A protein surface that mixes exposed hydrophobic groups with acidic and basic side chains poses a double problem: a binder must cover the greasy parts while leaving nearby charges either paired or in contact with water. The target here is translation initiation factor IF-1, and its site spans several strands and loops. All structures and binding outcomes described here come from computation, not measurement.

Target sequence: MAKDDVIEVEGTIVETLPNAMFKVELENGHTVLAHVSGKIRMHFIRILPGDKVTVELSPYDLTRGRITYRYK

Starting minibinder, 77 residues: SPPVPPFSAEDILREDIERVLAEGDFSDEEIIERVVEERTRKMFGNEESRKFLEANGIDVEKFRRLARKIVREILAQ

Modelled complex:
């Protein structure tokens, strides 16, 4: 099913990278390379080291993800 | 603005298909089998990845079934 194609996890931004990419440390201690979703870009949400975020991961490559939400 | 890196299941599996196609001439079913087996080995042959996937409700059979569906859909385009 389409919902079963993504895994939502929480993580913390540890580093900003070029090209709107971010290094995110997940709760399990693993780091993933993530980009921001179009929704976050559309709302001009700034993402900084230390921010808590939700990341979508694909079951087919757990090293990359998409940031879909930033906690206040 | 920089391009968004591929992260979706479709994008990942499309890259796998392209790699298999560069290796030789295969039928659609052979492409499906090779891609699904290679990705399954990569994700379920690694204990950390396997445990993470299983903890999120994705066992090997579900993983393979979804991958097969997606690869077949890509090849039908």

At the start, the binder's N-terminal loop lies along target Met21, His35 and Arg64 to Arg66. Its helices surround the target loop carrying Pro59, Tyr60 and Leu62. Each trial mutates the running best, initially this design.

Trial 1 makes L53G and I70P, and the variant is predicted to bind much more weakly. Binder Leu53, in helix 3, rests against target Pro59 and Leu62, while Ile70, in helix 4, grazes target Tyr60. The variant cannot be placed reliably. Glycine removes a hydrophobic side chain, and both replacements may destabilize their helices.

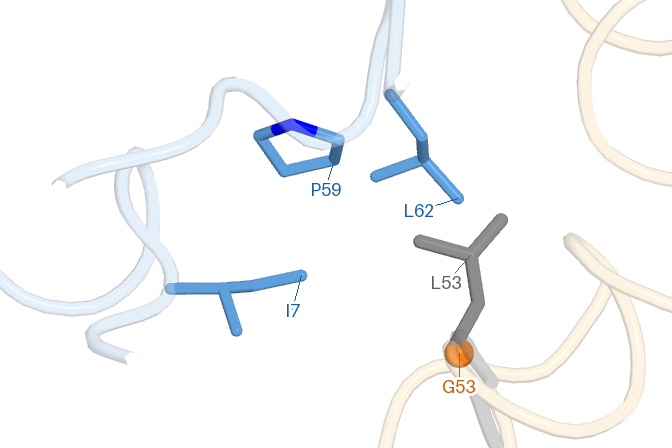
L53G near target Ile7, Pro59 and Leu62, overlaid on the earlier pose, with the old side chain gray, the new residue orange and the target blue. Only one of the repeated predictions is pictured each time, with dashes for its possible hydrogen bonds; the discussion ignores those that don't recur across predictions.

Trial 2 combines F7H, R39K and L66M, leaving predicted binding essentially unchanged. Binder His7 loses phenylalanine's packing around target His35 and Glu56, Lys39 keeps the hydrogen bond to the target's Tyr60 backbone, and Met66 settles against target Asp5 and Tyr60. Losses and gains may cancel, and the starting design stays.

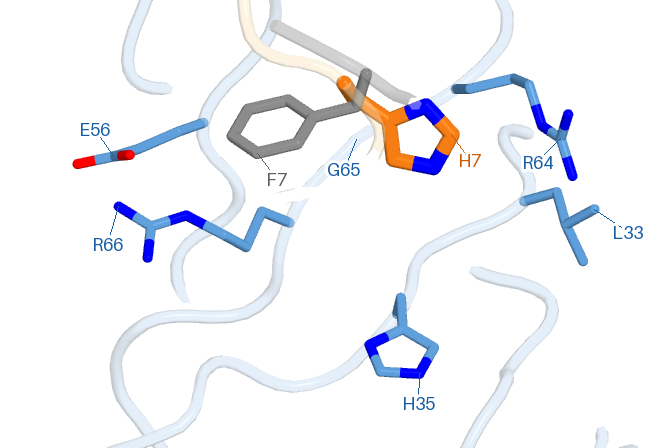
F7H beside target His35, Glu56 and Arg66.

With P6K, I12V and L66F in trial 3, the modelled interaction gets weaker. Binder position 6 loses its backbone hydrogen bond to target Arg64, perhaps because proline holds the loop in shape. The binder's Val12 still meets target Tyr60 and Asp61, and its Phe66 only brushes that tyrosine.

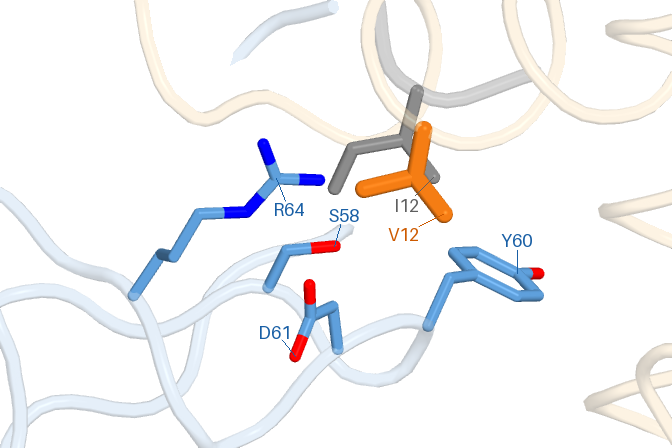
I12V beside target Tyr60 and Asp61.

Trial 4 introduces F7W, S8R and S49N, and the design is predicted to bind more tightly. Binder Trp7 retains target His35, Glu56 and Arg66, and its larger ring also reaches Val6 and Leu57. Binder Arg8 forms a salt bridge with target Asp5, and Asn49 fits more closely against target Leu62. Any of these could contribute, and all three carry forward.

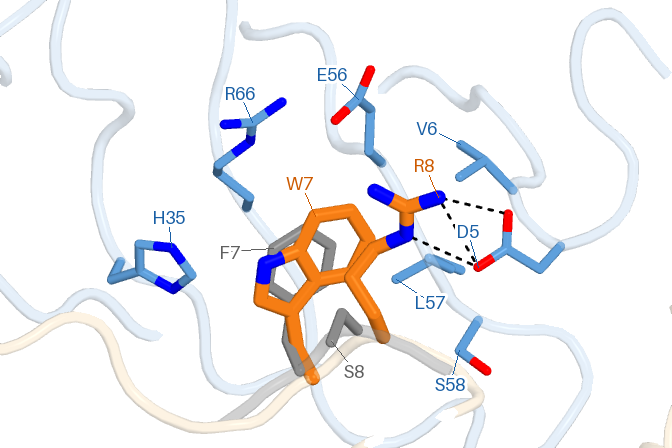
F7W and S8R among target Asp5, Val6, His35, Leu57 and Arg66.

In trial 5, R8H, F52Y and L66I make the modelled interaction much weaker. Binder His8 lacks the salt bridge to target Asp5, and Ile66 loses target Asp4. At binder position 52, tyrosine keeps target Ile7 and Leu62 but gives up Val9, Asn28 and Leu57, suggesting that a hydroxyl suits this largely hydrophobic patch poorly.

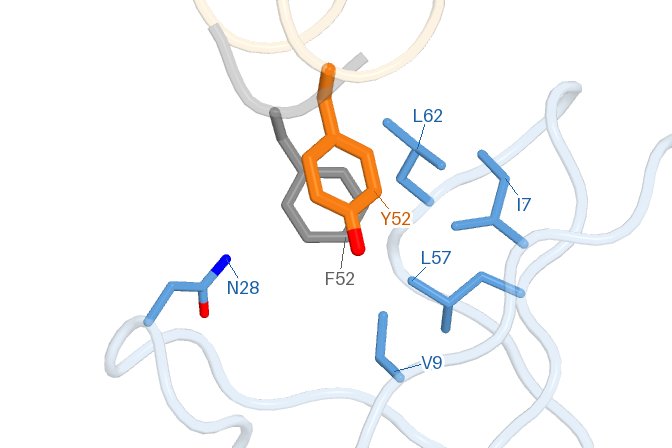
F52Y beside target Ile7, Val9, Leu57 and Leu62.

Trial 6 brings S1G, P5I and K69R, and the modelled interaction gets stronger. Where proline touches target Met21 and His35, binder Ile5 adds target Leu33, Ala34 and Arg64, plus a backbone hydrogen bond to His35. Unlike proline, isoleucine has a backbone NH to donate. Binder positions 1 and 69 make no lasting contact, so P5I is the likeliest contributor, though it is not tested alone. All three join the running best.

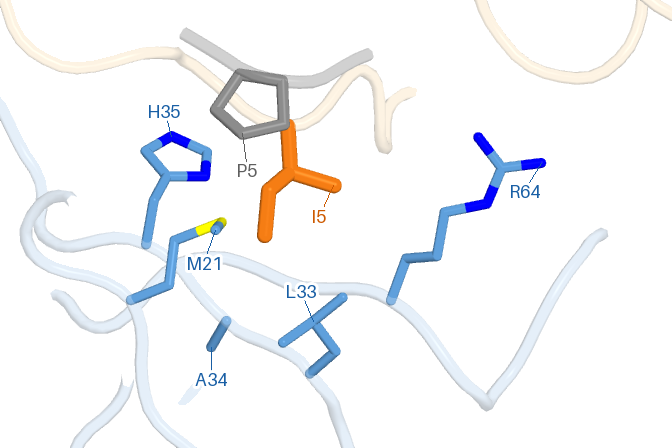
P5I beside target Met21, Leu33, Ala34 and His35.

Trial 7, with L13G, E15Q and L66F, is predicted to bind far more weakly. In the running best, Leu13 covers target Tyr60, Glu15 pairs with target Arg64, and Leu66 lies against target Asp4, Asp5 and Tyr60. The variant has no dependable pose, so lost packing, lost charge and a loosened helix 1 are only possible explanations.

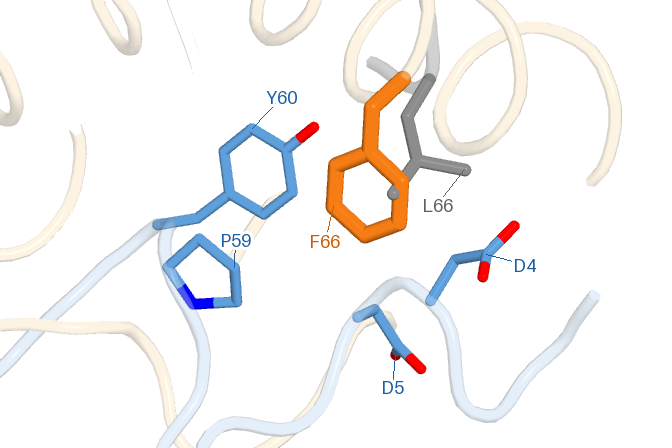
L66F overlaid on the earlier pose, near target Asp4, Asp5 and Tyr60.

Trial 8 pairs I5P with W7H, and predicted binding weakens. Binder Pro5 keeps only target Met21 and loses the backbone hydrogen bond. The smaller ring of binder His7 picks up target His35 but no longer reaches Val6, Glu56, Leu57 or Arg64. Both changes plausibly loosen the loop.

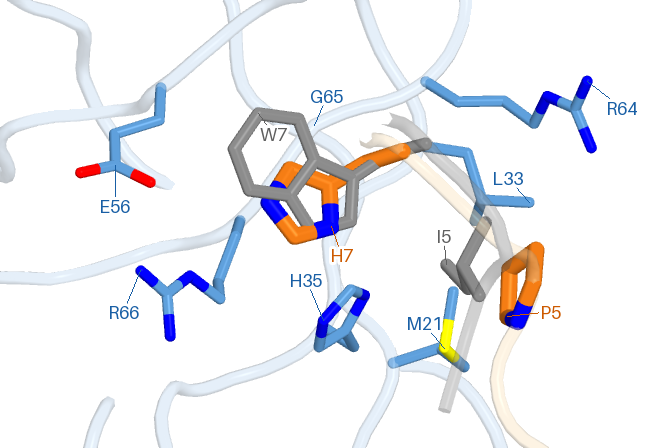
W7H and I5P among target Met21, His35, Glu56 and Arg66.

For W7F, R8S and F52Y in trial 9, the modelled interaction gets much weaker. Binder Phe7 retains only target Arg64, Ser8 cannot form the salt bridge with target Asp5, and Tyr52 loses target Val9, Leu26 and Asn28. Binder Glu15 also parts from target Arg64, so the losses are widely spread.

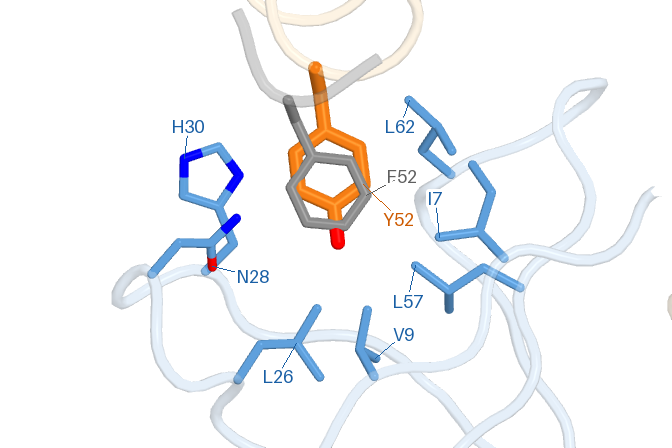
F52Y beside target Ile7, Val9, Leu26 and Leu57.

Trial 10 makes I5P, I12V and E15L, giving a design predicted to bind more weakly. Binder Pro5 loses the target strand from Leu33 to His35, and the shorter Val12 loses target Asp61. Uncharged binder Leu15 cannot pair with target Arg64, which also loses its hydrogen bond to the binder's Pro6 backbone.

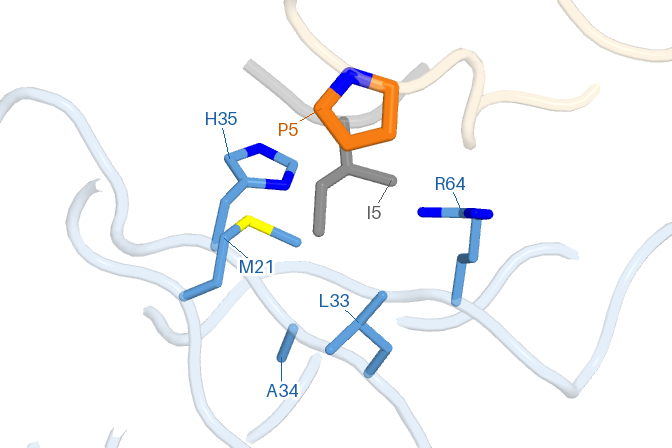
I5P beside target Met21, His35 and Arg64.

I5L, W7F and N49A come together in trial 11, and predicted binding falls sharply. Binder Leu5 holds only target His35, Phe7 touches just target His35 and Arg66, and Ala49 scarcely reaches target Leu62. Leucine is about as hydrophobic as isoleucine but branches farther from the backbone, so shape may matter at position 5.

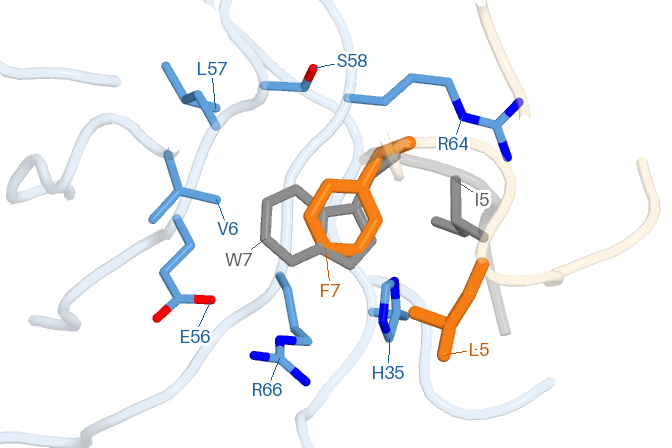
W7F and I5L among target Val6, His35, Leu57 and Arg66.

Trial 12 introduces A9S and N56H, and the design is predicted to bind more tightly. Binder Ala9 hydrogen-bonds to target Asp5 through its backbone. Serine brings a small hydroxyl and bonds with both Asp5 and Ser58 of the target, while staying against Tyr60. Binder His56 keeps asparagine's contact with target Ile7 and adds Val9. Both mutations carry forward, their separate effects unresolved.

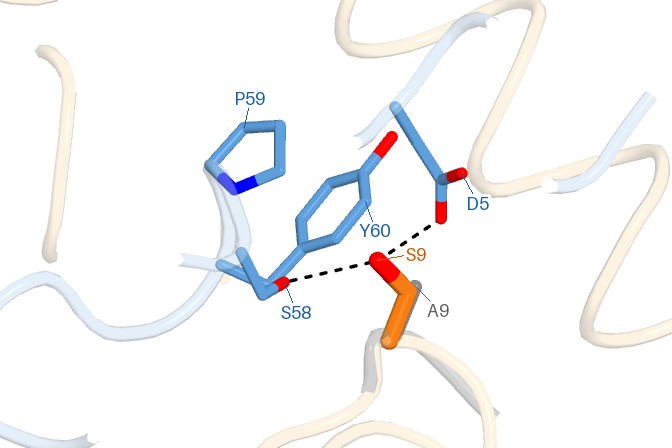
A9S beside target Asp5, Ser58 and Tyr60.

With V4P, W7Y and I12V in trial 13, the modelled interaction gets far weaker. Binder position 4 lets go of target His35, and Tyr7 keeps only target Arg64. The binder's Pro2 and Pro3 also lose contacts while Val12 retains its partners, which points toward the N-terminal loop as the cause.

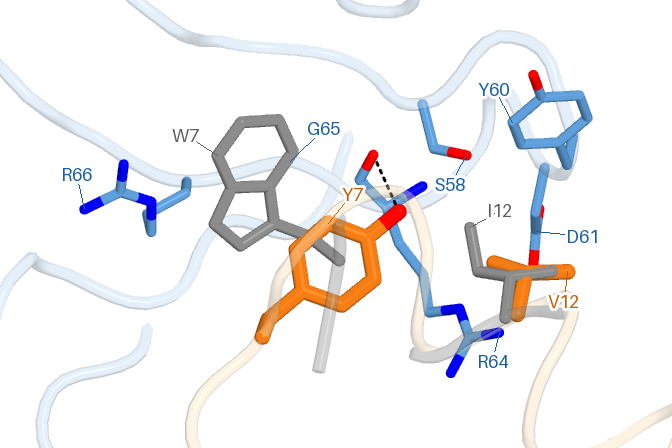
W7Y and I12V near target Tyr60, Asp61 and Arg64, with the old binder overlaid on the new pose.

Trial 14 combines I5L and L13T, and the variant is predicted to bind much more weakly. No trustworthy pose emerges, so new contacts cannot explain the result. The mutations alter residues that cover the target's Leu33 to His35 strand and Tyr60, and threonine is also less suited to a helix than leucine.

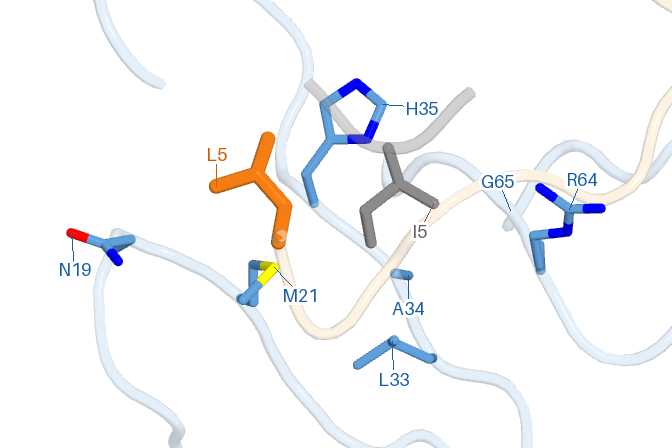
I5L overlaid on the earlier pose, near target Met21, Leu33 and His35.

In trial 15, I5L, S9A and F52Y greatly weaken the modelled interaction. Binder Leu5 loses target His35 and Arg64, Ala9 trades hydrogen bonds with target Asp5 and Ser58 for a backbone bond to Asp4, and binder Tyr52 loses target Val9 and Leu26. Every Tyr52 variant drops that valine contact, though each carries other mutations too.

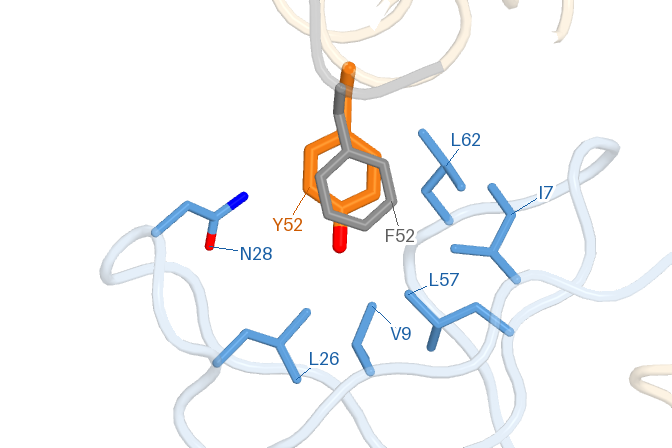
F52Y among target Ile7, Val9, Leu26 and Leu62.

Trial 16 makes S9Q, K62S and F63K, and predicted binding is far weaker. Binder Gln9 hydrogen-bonds to target Tyr60 instead of Asp5 and Ser58, while binder Ser62 loses a marginal contact with target Asp4. Binder Lys63 gains a salt bridge to target Asp5 but loses target Pro59 and the backbone bond to Tyr60. The new charge pair apparently cannot offset the losses.

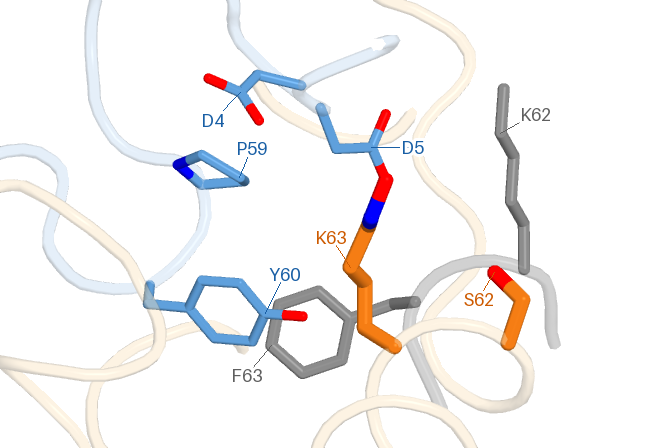
F63K and K62S near target Asp4, Asp5, Pro59 and Tyr60.

Trial 17 applies I5P, S9A and H56N, and the modelled interaction gets much weaker. Binder Pro5 lacks the backbone bond to target His35, Ala9 loses target Ser58, and Asn56 loses target Val9. Restoring these starting residues supports the value of their replacements as a group.

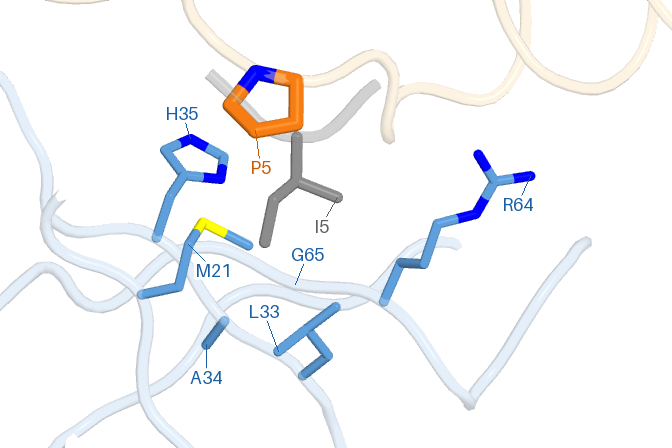
I5P among target Met21, Leu33, Ala34 and His35.

The overall best is the trial 12 design, carrying S1G, P5I, F7W, S8R, A9S, S49N, N56H and K69R. It is predicted to bind much more tightly than the start, with a confidently modelled interface.

Final sequence: GPPVIPWRSEDILREDIERVLAEGDFSDEEIIERVVEERTRKMFGNEENRKFLEAHGIDVEKFRRLARRIVREILAQ

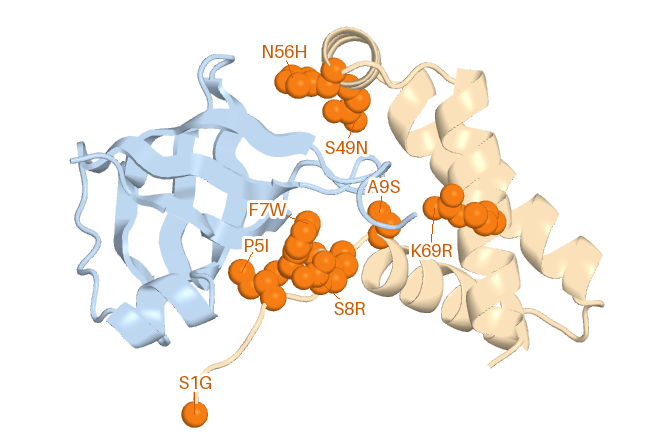
The final complex, with the target pale blue, the binder pale orange and side chains that differ from the start as orange spheres.

The predictions favor a binder that holds this target with both its loop and its helices. In the loop, they favor isoleucine at position 5, packed against and backbone-bonded to the target's His35 strand, and tryptophan at 7, broad enough to span target Val6, Leu57 and Arg66. Nearby, a small hydroxyl at binder position 9 suits target Asp5 and Ser58, and an acid at 15 pairs with target Arg64. Binder Arg8 is less certain, since it ends up near the like charge of target Arg66.

Among the helices, binder Ile12, Leu13, Met43, Leu53 and Phe63 provide hydrophobic cover for the target's Pro59 to Leu62 loop, while binder Phe52 and His56 set rings against target Ile7 and Val9. Although mutations are only tested in combination, the predictions argue against proline or leucine at binder position 5, smaller rings at 7, tyrosine at 52, lysine at 63, and glycine or proline within the contacting helices.